The target was the MSP domain of mouse motile sperm domain-containing protein 1. The binding site lay across several strands, their neighbouring loops and a short helical stretch, on a surface rich in lysine and arginine.

Target sequence: PVFVFPTELIFYADDQSTHKQVLTLYNPYEFALKFKVLCTTPNKYVVVDAAGAVKPQCCVDIVIRHRDVRSCHYGVIDKFRLQVSEQSQRKALGRKEVIATLLPSAKEQQKEEEEKRIKEHLTESVFF

The binder was an antibody Fv, which started as: VH: EVTLKESGPALVKPTQTLTLTCTFSGFSLDDDDIAVGWIRQPPGKALEWLANIYGDDFKLYNPSLKNRLTISKDTSKNQVVLTMTNMDPVDTATYYCARNYDEYFDVWGQGTMVTVSS VL: DIQMTQSPSSLSASVGDRVTITCLASEDISGWLAWYQQKPGKAPKLLIYAASNLESGVPSRFSGSGSGTDYTLTISSLQPEDFATYYCQQAYSGLSTFGGGTKVEIK

Backbone model:
Amino acid sequence: PVFVFPTELIFYADDQSTHKQVLTLYNPYEFALKFKVLCTTPNKYVVVDAAGAVKPQCCVDIVIRHRDVRSCHYGVIDKFRLQVSEQSQRKALGRKEVIATLLPSAKEQQKEEEEKRIKEHLTESVFF
Amino acid sequence: EVTLKESGPALVKPTQTLTLTCTFSGFSLDDDDIAVGWIRQPPGKALEWLANIYGDDFKLYNPSLKNRLTISKDTSKNQVVLTMTNMDPVDTATYYCARNYDEYFDVWGQGTMVTVSS
Amino acid sequence: DIQMTQSPSSLSASVGDRVTITCLASEDISGWLAWYQQKPGKAPKLLIYAASNLESGVPSRFSGSGSGTDYTLTISSLQPEDFATYYCQQAYSGLSTFGGGTKVEIK
Repeated sequence: PVFVFPTELIFYADDQSTHKQVLTLYNPYEFALKFKVLCTTPNKYVVVDAAGAVKPQCCVDIVIRHRDVRSCHYGVIDKFRLQVSEQSQRKALGRKEVIATLLPSAKEQQKEEEEKRIKEHLTESVFF
Repeated sequence: EVTLKESGPALVKPTQTLTLTCTFSGFSLDDDDIAVGWIRQPPGKALEWLANIYGDDFKLYNPSLKNRLTISKDTSKNQVVLTMTNMDPVDTATYYCARNYDEYFDVWGQGTMVTVSS
Repeated sequence: DIQMTQSPSSLSASVGDRVTITCLASEDISGWLAWYQQKPGKAPKLLIYAASNLESGVPSRFSGSGSGTDYTLTISSLQPEDFATYYCQQAYSGLSTFGGGTKVEIK
């Protein structure tokens, strides 16, 4: 099994703080792991580091930066695949997919959630 | 013994779609460490990678050609199919399929020459 | 895109010579590099994977070295059958890119 978190990345075009996100890969074993990150759309992202090693019972952070936030990419599902193997072995122990999506507006998402919460509150009001 | 063999038309007209089939034997494309990829080589020029398809249907494409390429597989027939749209004379090349193991192309087909001309 | 610059583009050498071919990556590829040999009219053949590991069946006169951005293929004692074009390939990001090739001619 591969222990990586999170497994979904949402980037918002209007929120630059979301344009850099971090995946954490945890090694629960007593032996070193090596990893490699594949991306279906490598022109959209910078991955640092796209390959490396993880010491026994340690973590490594993998930085993913979105570098192409144009509207033609909105709503498109991109995928990363982390392949993990024992450092001394050629064959992979496993892999994990991480889904990445660029959305136009964090503000619009927050507005939709707020409207939903207000609607639920109005239906639950019985004394006022 | 692992073998791969390319098949498809030798001549394609500009704007047409090229369809190439890679038929392989000696391995199964159902292992997530294994892919089949396509690489082309214009006469007298360097190799250019086009696409990979892995046993779990994970696909990678050369970004400069992504809008023109589709790769698919039929594991029951041990085949991988590449289509390339809007062919142009500059796409004239020998097209290879190759097995990719741990991201390196360890076994290659003999290649098929595709000429694009009017 | 990771660009691979290969040098020289061609060379001539005598049987028995030590030949070196270099490949420079535009960014750190952490040893994810392969070398291929291609003879005229034939498909490429994998020689070296992971920068320095010899593929099964490849003569021990071939060796690979390097790290980061700089990589070298060495033929310790050139043989007549080593007449070929050699290509490097980065395998770092899943987007494979090849060097421009080095043609080795034997006198």

Nothing was measured in a lab: the structures and the call on each mutation were all computed predictions. Binder residues carry H: or L: for the heavy or light chain, and target residues have no prefix. Numbering runs sequentially along each chain, without an antibody scheme.

In the starting model, heavy-chain aspartates paired with Arg81, Lys91 and Arg95, while H:Phe58 rested on the patch around Leu38. CDR-H3 met Lys36 and Arg90, and the light chain covered Ala50 and Ala51. Each variant was built on the best design so far.

The first variant changed H:glycine 55 to tryptophan in CDR-H2, where the glycine had no steady contact with the target. With this mutation, affinity was predicted to increase slightly, and it was kept. The tryptophan only grazed Arg95, but nearby H:Asp33 gained a salt bridge to that arginine and packed against Lys91. H:Asp32 lost its packing on Arg95, and L:Ala91 its hydrogen bond to Lys36. The small benefit may have come from this rearrangement more than from the ring's own contact.

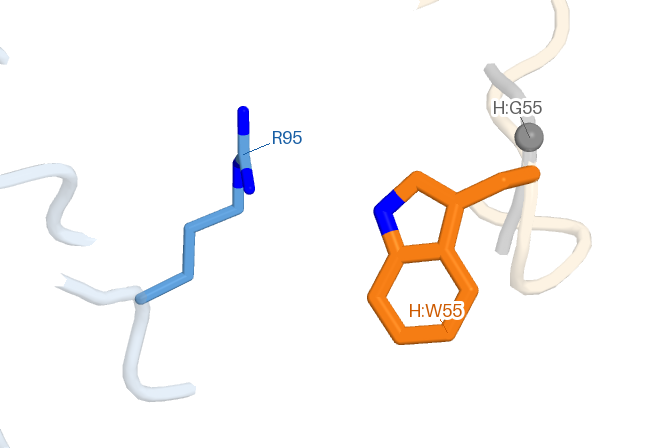
H:glycine 55 to tryptophan beside Arg95, with the old side chain in gray, the new one in orange and the target in blue. Only one of the repeated predictions is pictured each time, with dashes for its possible hydrogen bonds; the description keeps to bonds found in a majority of the models.

In CDR-H3, the mutation of H:glutamate 103 to tryptophan replaced a residue that lay against Lys36 and formed a salt bridge with it. Set against the best design so far, the variant's predicted affinity came out far behind. No reliable pose emerged, so its contacts were unknown. Losing the charge and adding a bulky ring may both have hurt.

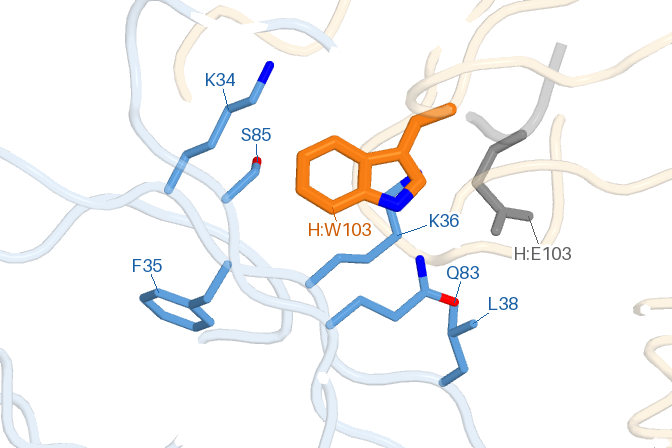
H:glutamate 103 to tryptophan, with Lys34, Lys36, Leu38 and Gln83.

H:Phe58 in CDR-H2 packed against Leu38, Thr40 and Arg81. Changing H:phenylalanine 58 to arginine was evaluated for its effect on binding, and the computed call was strongly unfavorable. The binder could not be placed with confidence. A positive side chain was probably a poor substitute for an aromatic ring between a leucine and another arginine.

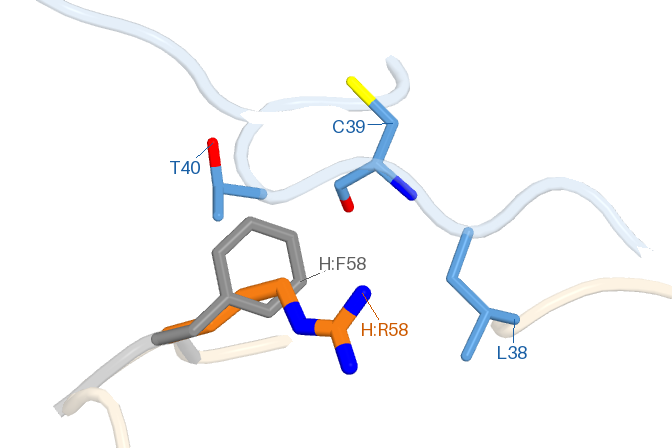
H:phenylalanine 58 to arginine near Leu38, Cys39 and Thr40, with the old binder laid onto the new pose.

Next came L:tyrosine 92 to tryptophan in CDR-L3. The tyrosine sat on Ala50 and Ala51 and hydrogen-bonded to their backbone. Predicted affinity after the mutation stood far below that of the best design so far. The pose was uncertain, but a larger ring without the hydroxyl plausibly could not reproduce that close fit.

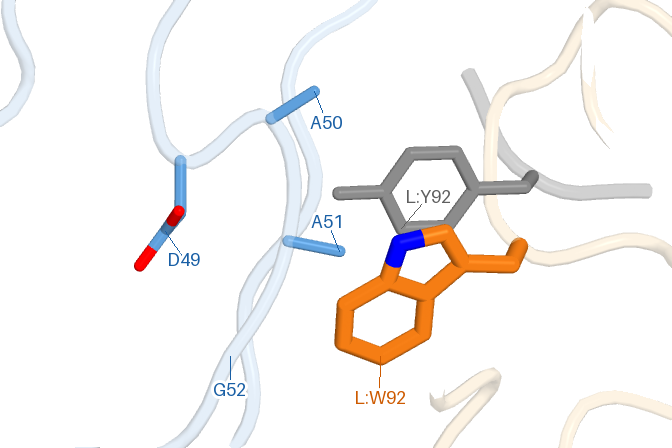
L:tyrosine 92 to tryptophan beside Asp49, Ala50, Ala51 and Gly52.

Mutating L:tryptophan 32 to proline removed a CDR-L1 ring that leaned on Lys36 and Ala51. In modelled binding, the advantage went to the variant, which became the best design so far. Proline made no lasting contact itself. Elsewhere, H:Tyr54 settled on Leu38, H:Asp33 hydrogen-bonded to the Ala92 backbone, and L:Tyr92 traded Ala51 for the Val47 backbone, while H:Asp102 stopped packing on Arg90. Removing the large ring may have let both chains seat differently.

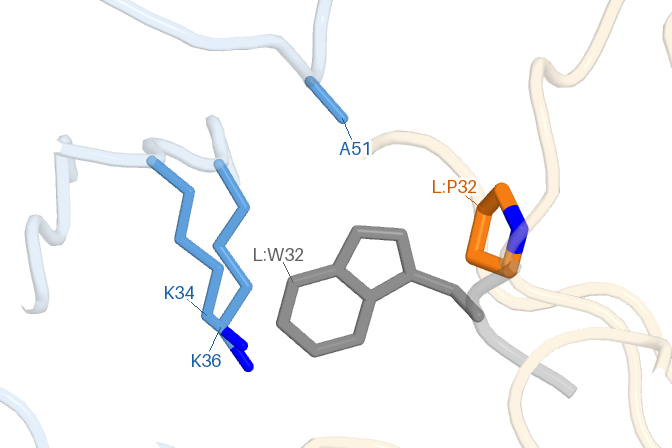
L:tryptophan 32 to proline, with Lys34, Lys36 and Ala51.

In CDR-H1, H:aspartate 32 to glutamate lengthened an acid that formed salt bridges with Lys91 and Arg95 and a backbone hydrogen bond to Arg95. Predicted binding was slightly stronger, and the mutation was carried forward. Glutamate retained both links to Arg95 but gave up Lys91. Its reach perhaps suited Arg95 better, though the contacts alone did not explain the gain.

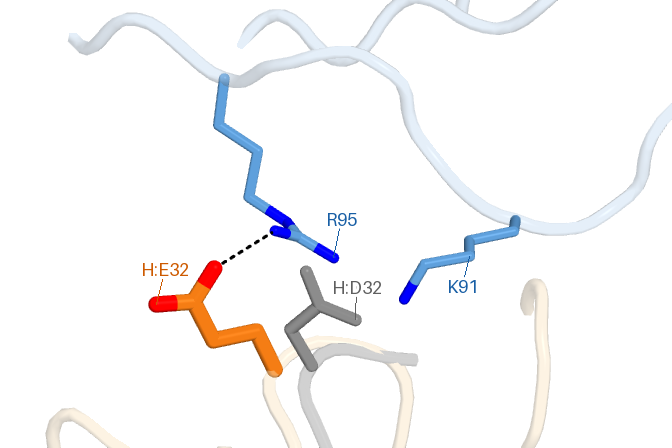
H:aspartate 32 to glutamate beside Lys91 and Arg95.

Another variant changed H:leucine 60 to phenylalanine, at a CDR-H2 position touching Leu38. With this mutation, affinity was expected to decrease sharply. There was no trustworthy pose to inspect. Both side chains are hydrophobic, so the likely problem was fitting a larger, rigid ring where the leucine had been.

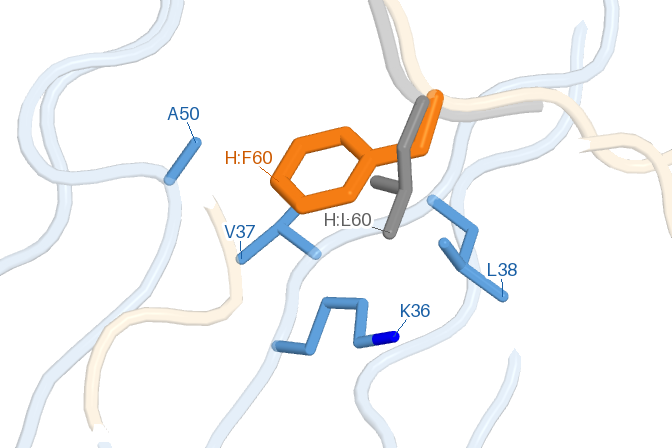
H:leucine 60 to phenylalanine near Lys36, Val37, Leu38 and Ala50, with the old binder laid onto the new pose.

The mutation of H:aspartate 56 to glutamate altered a CDR-H2 residue that formed a salt bridge with Arg81 but also sat near the like charge of Glu97. The variant's predicted affinity came out behind the best design so far. Glutamate merely brushed Arg81, and among other shifts H:Glu103 came off Leu38. It may have kept the cost of an acid near Glu97 without the compensating bridge.

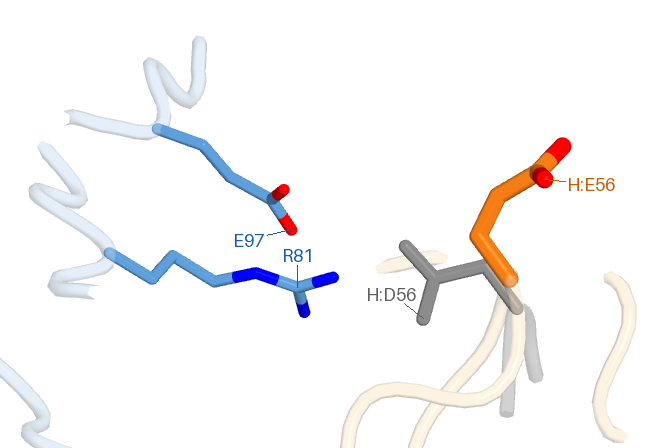
H:aspartate 56 to glutamate, with Arg81 and Glu97.

At the same position, H:aspartate 56 to lysine reversed the charge facing Arg81 and Glu97. The computed call on binding was favorable, and lysine was adopted. It too made little contact with Arg81, but H:Trp55 gained a backbone hydrogen bond there and H:Phe58 reached Phe80. H:Pro63 left Pro42 and Asn43, and H:Asp102 lost its bridge to Arg90. Since the glutamate variant had gained the same hydrogen bond, relief of repulsion from Glu97 seemed a likelier explanation.

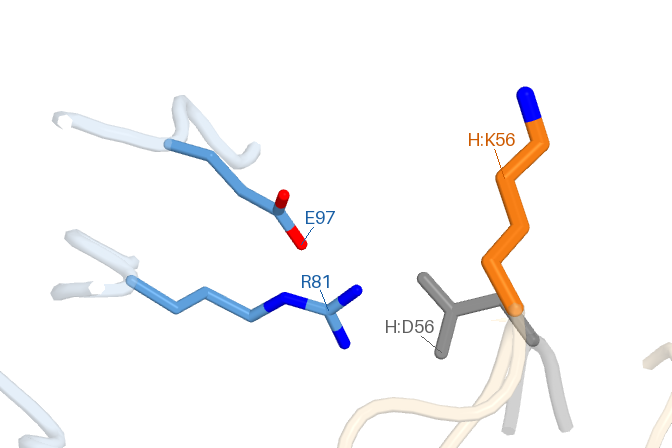
H:aspartate 56 to lysine, with Arg81 and Glu97.

Two CDR-L3 mutations came together: L:serine 93 to tyrosine and L:leucine 95 to valine. The serine lightly touched Val37, Leu38 and Ala50, and the leucine rested on Pro42. Predicted affinity afterwards stood below that of the best design so far. The tyrosine packed against Cys39, Pro42, Val47 and Ala50 and added hydrogen bonds, while valine held on to Pro42. However, H:Tyr101 and L:Glu55 lost polar links to Arg90, as did H:Asp102 to Lys34. Those losses may have outweighed the gains, but neither mutation could be blamed alone.

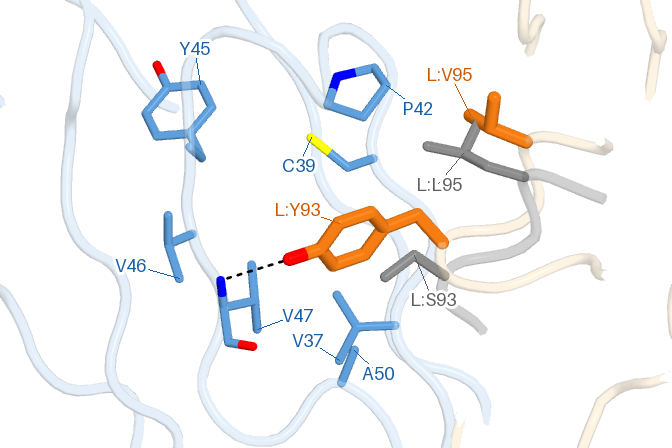
L:serine 93 to tyrosine and L:leucine 95 to valine, with Cys39, Pro42, Val47 and Ala50.

Changing H:glutamate 32 to aspartate restored the original residue where glutamate held Arg95 by a salt bridge and a backbone hydrogen bond. In predicted binding, the advantage went to the best design so far, by a wide margin. The variant had no dependable pose. Aspartate had been only slightly inferior earlier, so the preference apparently depended on context, perhaps on the lysine now at H:56.

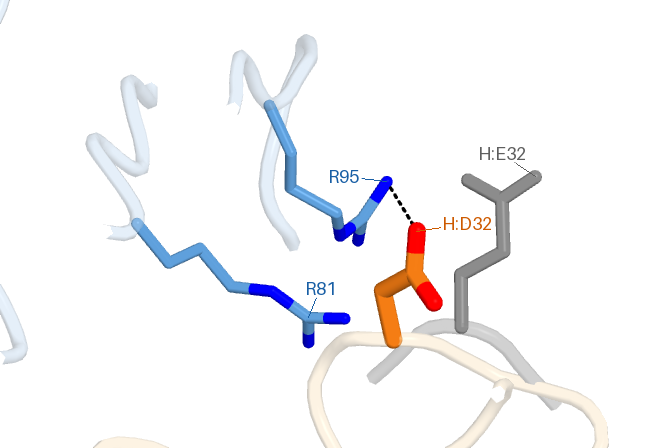
H:glutamate 32 to aspartate, with Arg81 and Arg95.

Its CDR-H1 neighbour H:Asp33 packed against Lys91, formed salt bridges with Lys91 and Arg95, and hydrogen-bonded to the Ala92 backbone. Mutating H:aspartate 33 to tryptophan made predicted binding far weaker. The modelling gave no convincing placement, probably because a large neutral ring could not stand in for a small acid at the centre of that network.

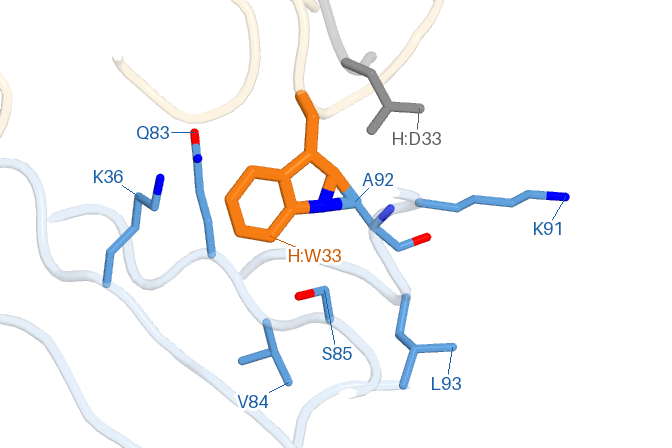
H:aspartate 33 to tryptophan, with Gln83, Lys91, Ala92 and Leu93.

The next variant combined H:lysine 56 to aspartate with L:leucine 95 to proline. The lysine had skimmed Arg81, and the leucine lay against Pro42. With both mutations, affinity was predicted to increase, and both were kept. Aspartate recovered its Arg81 bridge, still close to Glu97, while proline only grazed Pro42. H:Leu60 reached Thr40 and H:Pro63 returned to Pro42 and Asn43, though a few other contacts went. Because aspartate had earlier trailed lysine, proline may have helped by shaping CDR-L3, but it was never tested alone.

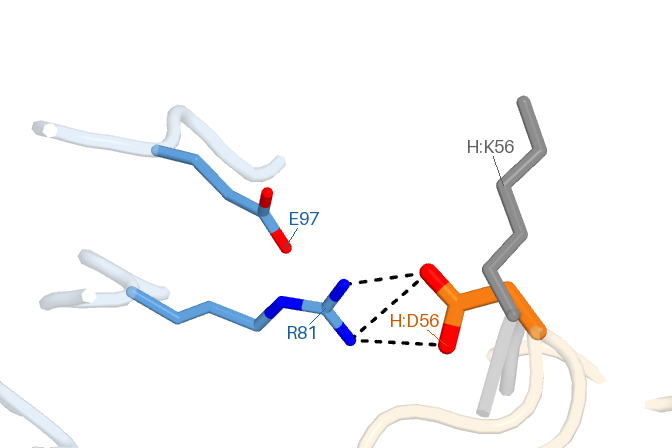
H:lysine 56 to aspartate, with Arg81 and Glu97.

In the light-chain framework, L:tyrosine 49 to asparagine removed a ring lying against Arg90. The variant's predicted affinity came out about even with the best design so far, and tyrosine stayed. Asparagine hardly reached Arg90, suggesting that this packing contributed little.

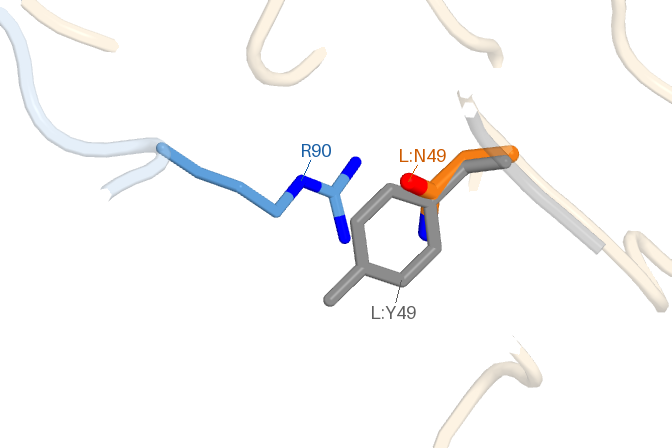
L:tyrosine 49 to asparagine beside Arg90.

Changing H:phenylalanine 58 to tryptophan enlarged the ring on Leu38, Thr40 and Arg81. The computed call on binding was neutral, so phenylalanine remained. Tryptophan kept Thr40 and Arg81 and exchanged Leu38 for Lys79, Phe80 and Glu97. H:Asp102 gained links to Lys36, while H:Lys66 and L:Ala91 each lost a hydrogen bond. The position seemed to accept either aromatic ring, with gains and losses roughly cancelling.

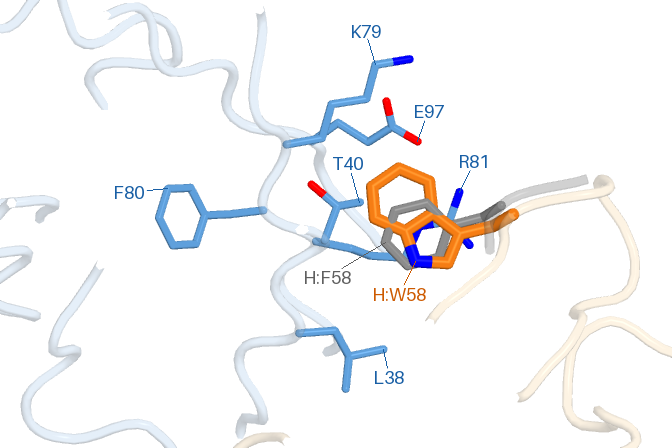
H:phenylalanine 58 to tryptophan among Leu38, Thr40, Lys79, Phe80, Arg81 and Glu97.

The mutation of L:serine 93 to tryptophan replaced a small residue that by now just brushed Lys36 and Ala50. Predicted affinity stood about level with that of the best design so far, and serine was retained. Tryptophan spread across Val37, Cys39, Pro42, Tyr45, Val47, Ala50 and Phe80 and hydrogen-bonded to the Tyr45 backbone. The contacts did not explain why so much packing brought no gain.

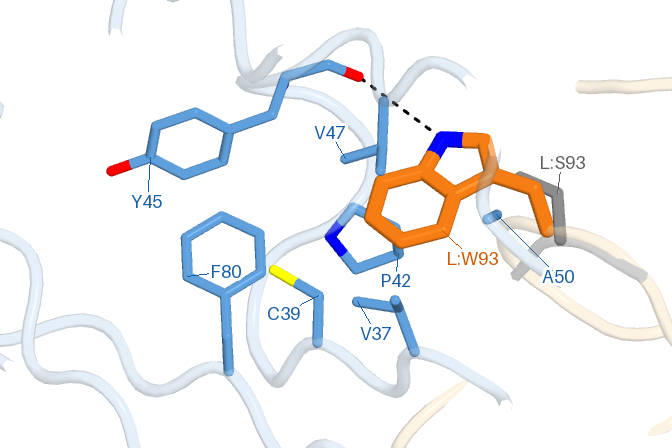
L:serine 93 to tryptophan, with Val37, Cys39, Pro42, Tyr45 and Val47.

Back in CDR-H3, H:glutamate 103 to aspartate shortened a side chain that lay along Lys36 and Leu38. In modelled binding, the advantage went to the best design so far. Aspartate formed a salt bridge with Lys36 but packed against neither residue, suggesting that glutamate's length mattered and charge alone was not enough.

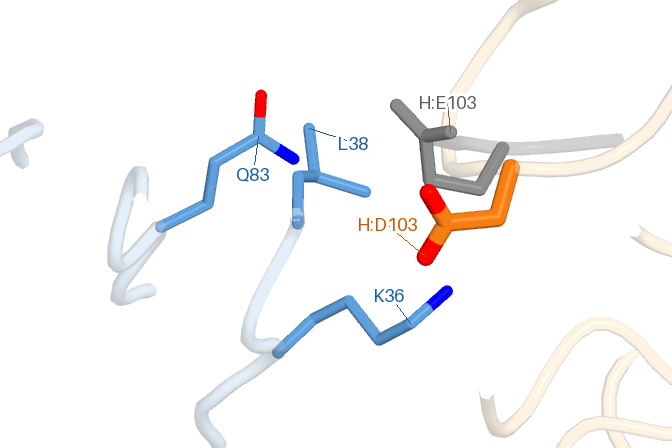
H:glutamate 103 to aspartate, with Lys36, Leu38 and Gln83.

In CDR-L2, L:glutamate 55 to tyrosine replaced a salt-bridge partner of Arg90. Predicted binding was weaker than for the best design so far. Tyrosine found no stable contact, and H:Asp102 also lost its bridge to Arg90. The glutamate may have helped hold that arginine where both acids could reach it.

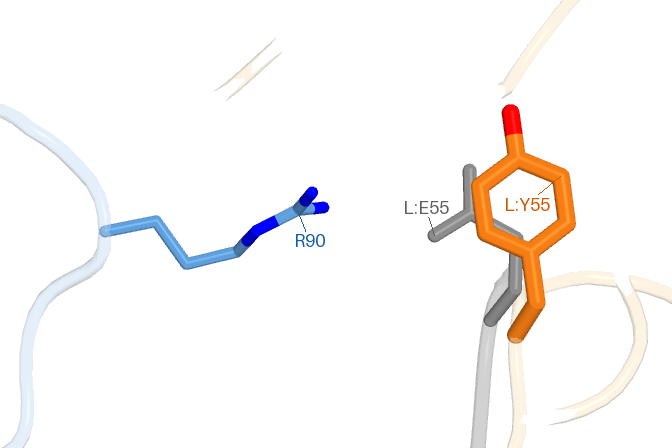
L:glutamate 55 to tyrosine beside Arg90.

The best design overall carried H:aspartate 32 to glutamate, H:glycine 55 to tryptophan, L:tryptophan 32 to proline and L:leucine 95 to proline. It was predicted to bind far better than the start, with a confidently modelled interface.

Final sequence: VH: EVTLKESGPALVKPTQTLTLTCTFSGFSLDDEDIAVGWIRQPPGKALEWLANIYWDDFKLYNPSLKNRLTISKDTSKNQVVLTMTNMDPVDTATYYCARNYDEYFDVWGQGTMVTVSS VL: DIQMTQSPSSLSASVGDRVTITCLASEDISGPLAWYQQKPGKAPKLLIYAASNLESGVPSRFSGSGSGTDYTLTISSLQPEDFATYYCQQAYSGPSTFGGGTKVEIK

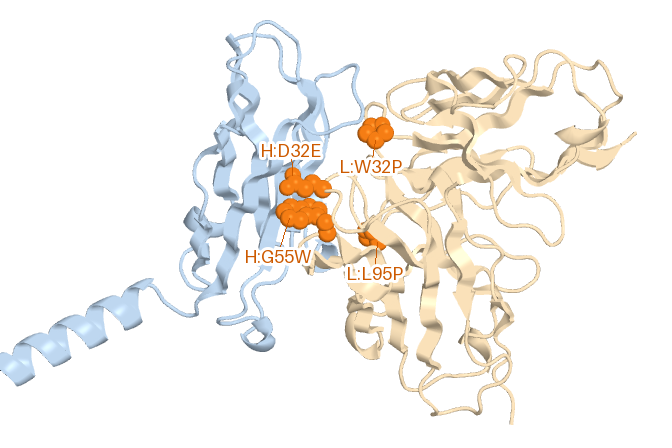
The whole final complex, with the target in pale blue, the binder in pale orange and side chains that differ from the start as orange spheres.

For this target, the predictions favored acids of the right length facing its basic residues: H:Glu32 and H:Asp33 at the Lys91 and Arg95 patch, H:Asp102 and L:Glu55 around Arg90, and H:Glu103 along Lys36 and Leu38. At H:56, between Arg81 and Glu97, aspartate and lysine each featured in an improved design, whereas glutamate did not.

Around Leu38 and Thr40, they favored an aromatic ring at H:58 and leucine at H:60. On the light chain, they favored L:Tyr92 against Ala50 and Ala51, along with prolines that made little contact at L:32 and, less certainly, L:95.

The changes to avoid were replacing well-paired acids with aromatic rings, shortening the glutamates at H:32 and H:103, putting arginine at H:58, and enlarging H:Leu60 or L:Tyr92. Extra contact was no guarantee of progress either: tryptophan at H:58 or L:93 touched more of the target without improving predicted binding.